# Reading an antibody interface with a Nudix hydrolase

The target is a Nudix hydrolase, or possibly one domain of it, from the Straboviridae phages. The site lies where its C-terminal helix meets another helix and neighbouring strands.

Target sequence: MEISSGIIFIKDDKILLCHATNTPYWGIPKGHIDEGETALEAALREVKEETNFTVTDPENLKDLDEHFYYNGKNMHLFLYKGPNMPDVEKCVCTSMYTKYGKTFPENDAFKWIDLKDIPKYCSKSQSKLLLKVL

The binder is an antibody Fv, numbered sequentially along each chain.

Starting heavy and light chains: VH: QLQLQESGPGLVKPSETLTLTCTVSGGSVSSSGYYWVWIRQPPGKGLEWIGHITWVELTFYNPSLKSRVTVSVDTSKNQFSLKLNSVAATDTALYYCARFSNPWQEKQSSIWGQGTLVTVSS VL: QSALTQPASVSGSPGQSITISCTGTSSDVEGYDYVSWYQQHPGKAPELMIYKDSKRPSGVSDRFSGSKSGNTASLTISGLQAEDEADYYCSSAFGIFRIVFGGGTKLTVL

Every structure and effect on binding here is a computed, presumably reasonable guess, not a measurement. Each mutant is made from, and compared with, the best so far: the working design.

## Heavy Tyr34 to Ser

Is heavy Tyr34 to Ser likely to gain or lose affinity?

Prediction: Likely to gain, and the change is kept.

Neither side chain steadily touches the target from this CDR-H1 position. Elsewhere, heavy Tyr35 now meets target Leu134, and heavy Trp104 reaches target Lys132. The smaller residue may let nearby loops settle closer.

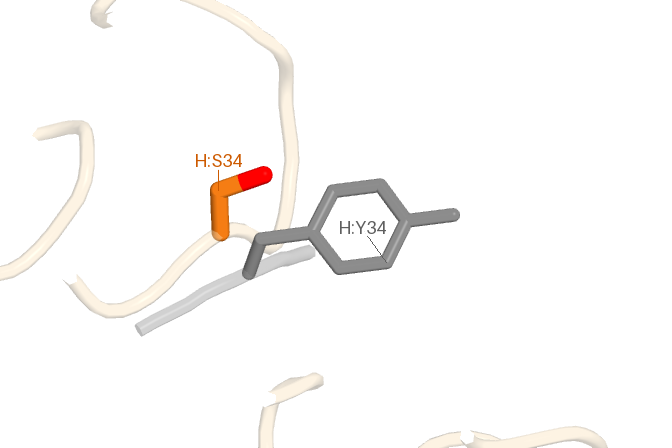
Heavy Tyr34 to Ser, old side chain gray and new orange, with no target residue (blue in other close-ups) near enough to draw. Throughout, dashed lines are the polar contacts of just the one model drawn; a bond that most other predictions lack is treated as absent in the text.

## Heavy Trp104 to Asp

Compared with the working design, does heavy Trp104 to Asp improve binding?

Prediction: No, binding declines.

In CDR-H3, tryptophan lies against target Leu131 and Lys132. Aspartate holds neither, and heavy Tyr35 loses target Leu134. A short carboxylate apparently cannot replace a broad ring, even beside a lysine.

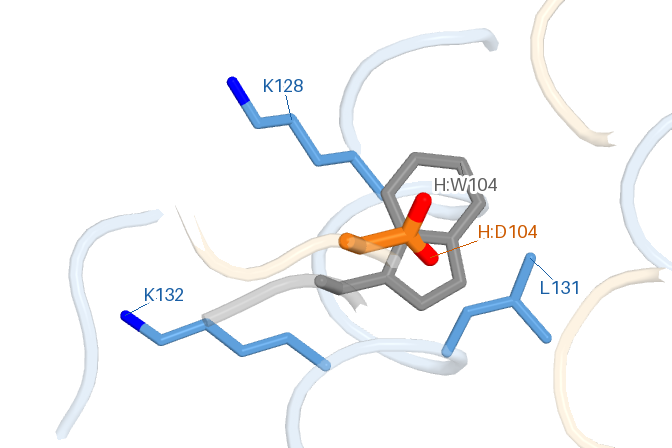
Heavy Trp104 to Asp, with target Lys128, Leu131 and Lys132.

## Heavy Asn102 to Ile

Is heavy Asn102 to Ile an upgrade?

Prediction: No, a large downgrade.

This CDR-H3 asparagine hydrogen-bonds to the backbone of target Leu131 and Lys132 and rests against the latter. Isoleucine's side chain cannot form such bonds, which probably explains why the mutant cannot be placed reliably on the target.

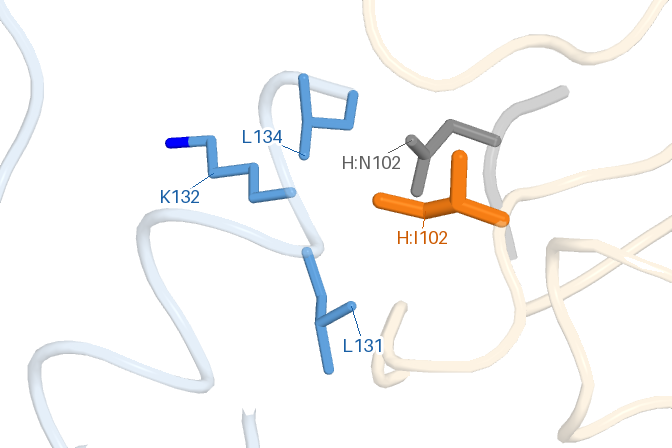
Heavy Asn102 to Ile, with target Leu131, Lys132 and Leu134.

## Heavy Leu58 to Tyr

Should heavy Leu58 to Tyr raise or lower affinity?

Prediction: It should lower it sharply.

Leucine in CDR-H2 nestles among target Ile10, Lys81 and Leu134. With tyrosine, no dependable binding arrangement emerges. Its longer, rigid side chain may not fit this largely nonpolar space.

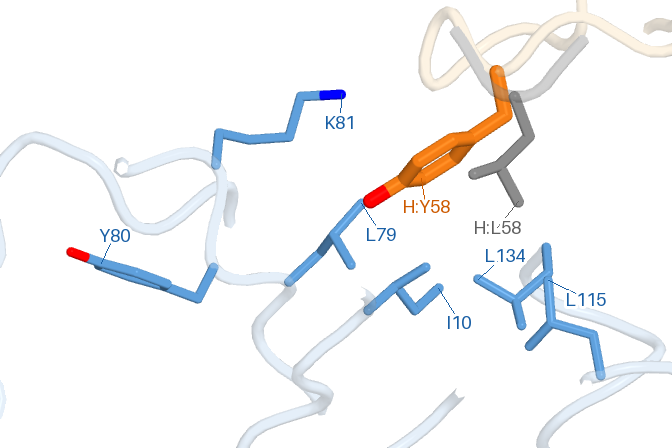
Heavy Leu58 to Tyr, with target residues including Ile10, Lys81 and Leu134.

## Light Phe97 to Tyr

Does light Phe97 to Tyr bind better than the working design?

Prediction: No, binding weakens.

This CDR-L3 phenylalanine touches target Leu115 and Lys116, whereas tyrosine retains only Lys116. The added hydroxyl plausibly shifts the ring away from the hydrophobic leucine.

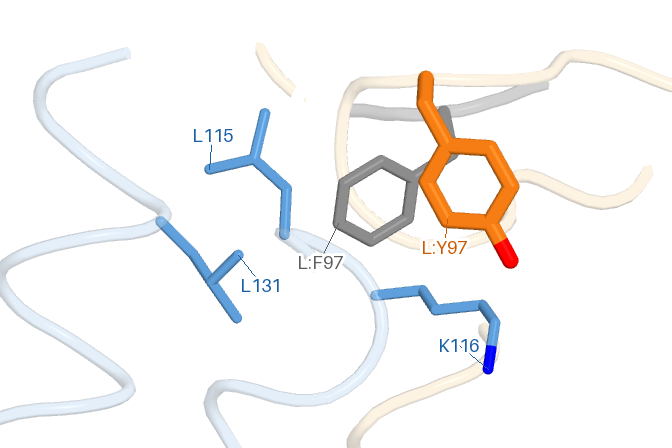
Light Phe97 to Tyr, with target Leu115, Lys116 and Leu131.

## Heavy Trp55 to Tyr

Would you call heavy Trp55 to Tyr an upgrade?

Prediction: No, a steep downgrade.

From CDR-H2, tryptophan covers target Lys62 and Leu64 and hydrogen-bonds to the backbone of target Val133. The mutant's placement is too uncertain to read contacts from. In this working design, the smaller ring may struggle to bridge strand and helix.

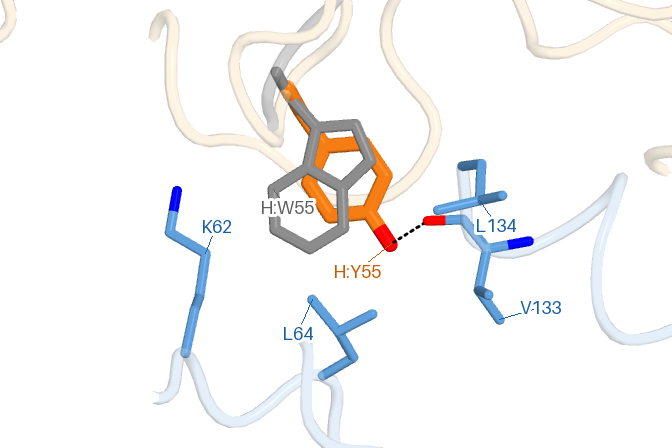
Heavy Trp55 to Tyr, with target Lys62, Leu64, Val133 and Leu134.

## Light Tyr32 to Phe

Is light Tyr32 to Phe likely to gain or lose affinity?

Prediction: Likely neither; affinity probably holds, and tyrosine stays.

In the working design, this CDR-L1 tyrosine has no lasting target contact. Phenylalanine meets target Pro119, Ser127 and Lys128, yet the added contacts bring no evident benefit.

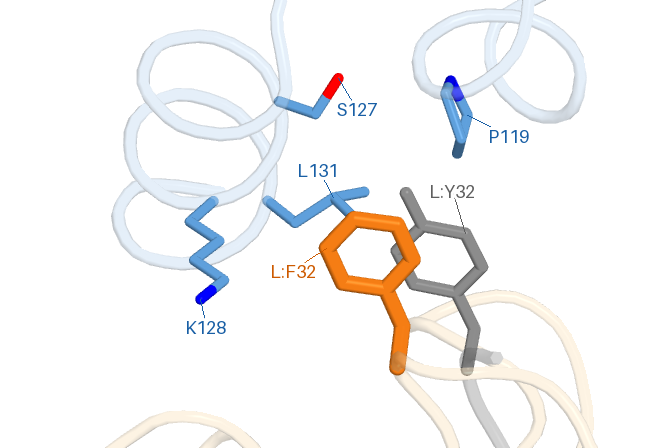
Light Tyr32 to Phe, with target Pro119, Ser127, Lys128 and Leu131.

## Heavy Phe100 to Leu and heavy Trp104 to Tyr

Do heavy Phe100 to Leu and heavy Trp104 to Tyr together improve binding?

Prediction: Yes, binding improves, and both changes are carried forward.

Heavy position 100 makes no steady target contact with either residue. At heavy 104, tyrosine lies against target Leu131 and Lys132 just as tryptophan does, suggesting that a smaller aromatic suffices. These contacts do not explain the gain, and neither change can be credited alone.

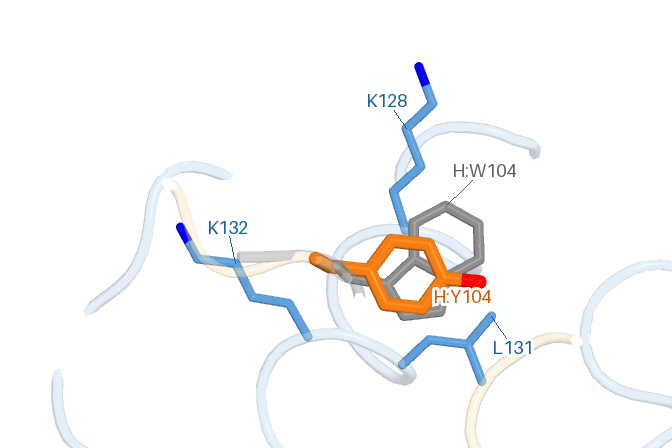
Heavy Trp104 to Tyr, with target Lys128, Leu131 and Lys132.

## Light Ile96 to Gly

Is light Ile96 to Gly an upgrade?

Prediction: No, a downgrade.

Isoleucine in CDR-L3 presses against target Leu131 and Leu134, and glycine gives up both. Heavy Phe60 gains contact with target Leu115, and heavy Lys66 forms a salt bridge with target Asp13, but these apparently cannot repay the lost hydrophobic packing.

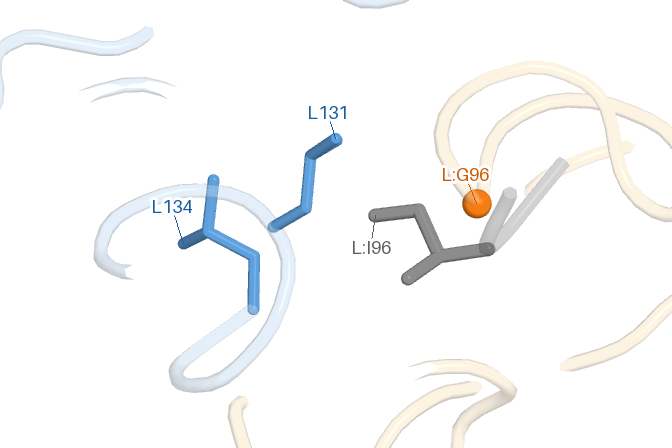
Light Ile96 to Gly, with target Leu131 and Leu134.

## Heavy Leu58 to Trp

Will affinity rise or fall with heavy Leu58 to Trp?

Prediction: It is likely to fall a long way.

Leucine's fit against target Ile10, Lys81 and Leu134 gives way to an uncertain complex. Both tyrosine and tryptophan fare badly here, which suggests a limit on size or shape.

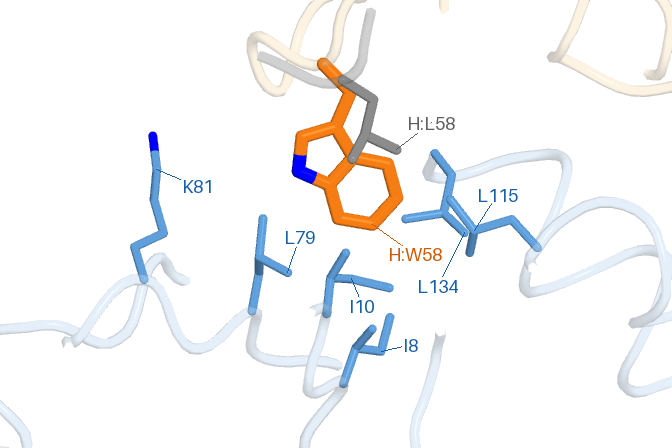
Heavy Leu58 to Trp, with target residues including Ile10, Lys81 and Leu134.

## Heavy Asn102 to Ile, in a new background

With heavy Leu100 and Tyr104 now nearby, does heavy Asn102 to Ile improve binding?

Prediction: No, binding again declines severely.

Asparagine still bonds to the backbone of target Leu131 and Lys132, and isoleucine again yields no trustworthy complex. Helix ends expose backbone carbonyls, so this spot probably needs a hydrogen-bond donor.

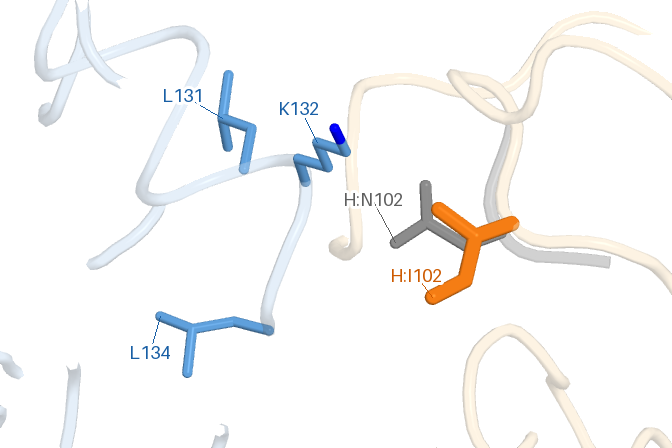
Heavy Asn102 to Ile, with target Leu131, Lys132 and Leu134.

## Heavy Tyr35 to Leu

Does heavy Tyr35 to Leu count as an upgrade?

Prediction: Yes, an upgrade, and it joins the working design.

This CDR-H1 tyrosine touches target Leu134 and hydrogen-bonds to its backbone; leucine does neither. Heavy Glu57 also loses its backbone hydrogen bond to target Lys81. In exchange, heavy Thr54 meets target Leu134 and heavy Tyr104 reaches target Lys128. Perhaps removing the ring lets the whole interface seat better.

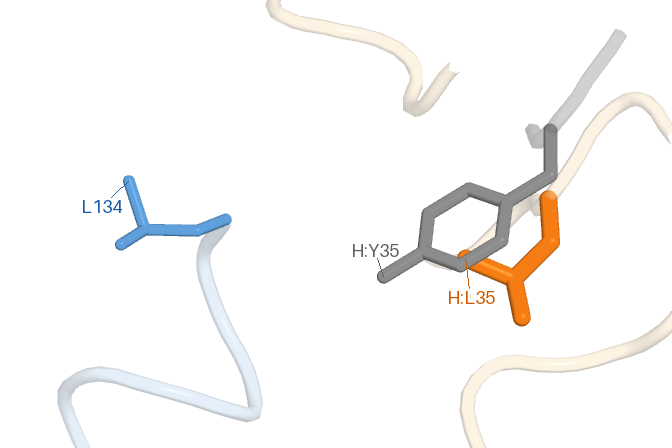
Heavy Tyr35 to Leu, with target Leu134.

## Heavy Trp55 to Tyr, in a new background

With heavy Leu35, Leu100 and Tyr104 in place, is heavy Trp55 to Tyr likely to gain or lose affinity?

Prediction: Likely neither, so tryptophan remains.

Tyrosine keeps the contact with target Lys62 and the hydrogen bond to the backbone of target Val133, while trading packing against Leu64 for Val133. Its earlier heavy penalty therefore seems to depend on context: the intervening changes may help accommodate the smaller ring.

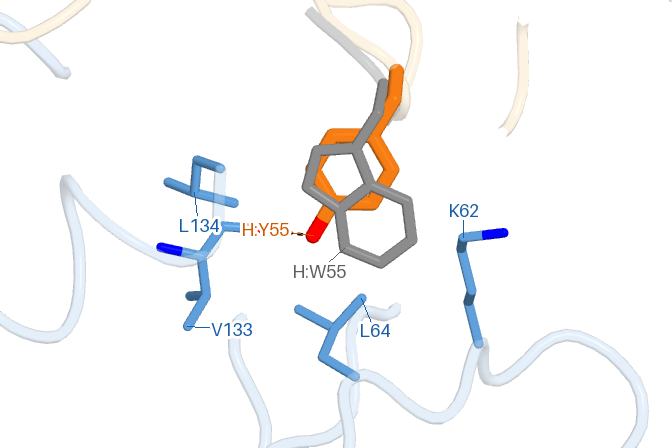
Heavy Trp55 to Tyr, with target Lys62, Leu64, Val133 and Leu134.

## Heavy Trp55 to Thr and heavy Glu57 to Arg

Is binding improved by heavy Trp55 to Thr together with heavy Glu57 to Arg?

Prediction: No, it declines greatly.

Threonine loses tryptophan's hold on target Lys62, Leu64 and Val133, merely grazing Leu134. Heavy Val56 also loses target Lys62. At heavy 57, either residue only brushes target Lys81, though arginine brings like charges together. Losing the ring is a plausible cause, but the two effects cannot be separated.

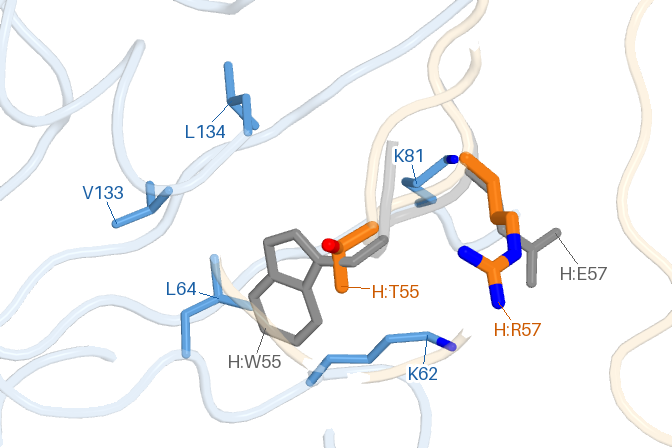
Heavy Trp55 to Thr and heavy Glu57 to Arg, with target Lys62, Leu64, Lys81, Val133 and Leu134.

## The resulting design

The best of the series combines heavy Tyr34 to Ser, Tyr35 to Leu, Phe100 to Leu and Trp104 to Tyr. It is predicted to bind far better than the start, with a confidently modelled interface.

Final heavy and light chains: VH: QLQLQESGPGLVKPSETLTLTCTVSGGSVSSSGSLWVWIRQPPGKGLEWIGHITWVELTFYNPSLKSRVTVSVDTSKNQFSLKLNSVAATDTALYYCARLSNPYQEKQSSIWGQGTLVTVSS VL: QSALTQPASVSGSPGQSITISCTGTSSDVEGYDYVSWYQQHPGKAPELMIYKDSKRPSGVSDRFSGSKSGNTASLTISGLQAEDEADYYCSSAFGIFRIVFGGGTKLTVL

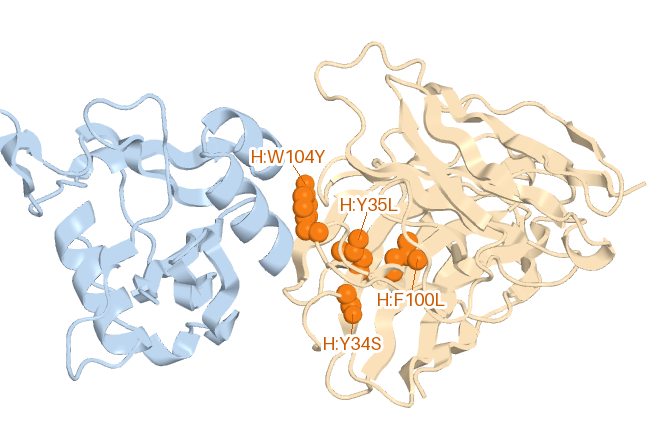
The whole complex, target pale blue and binder pale orange, with side chains that differ from the start as orange spheres.

## What does this target want?

The predictions favor hydrophobic cover for target Ile10, Leu115, Leu131 and Leu134, supplied by leucine at heavy 58, isoleucine at light 96 and phenylalanine at light 97. Heavy Val56 extends the packing to target Lys62 and Leu79.

They also favor hydrogen bonds to the target's C-terminal backbone from heavy Asn102, Thr54 and Trp55. Heavy 55 suits an aromatic donor, with tryptophan more dependable than tyrosine, and heavy 104 suits a ring lying along the helix. Smaller residues at heavy 34 and 35 appear to help indirectly.

The predictions discourage bulky aromatics at heavy 58, nonpolar isoleucine at heavy 102, aspartate at heavy 104, glycine at light 96, a ring hydroxyl at light 97, and threonine at heavy 55 paired with arginine at heavy 57.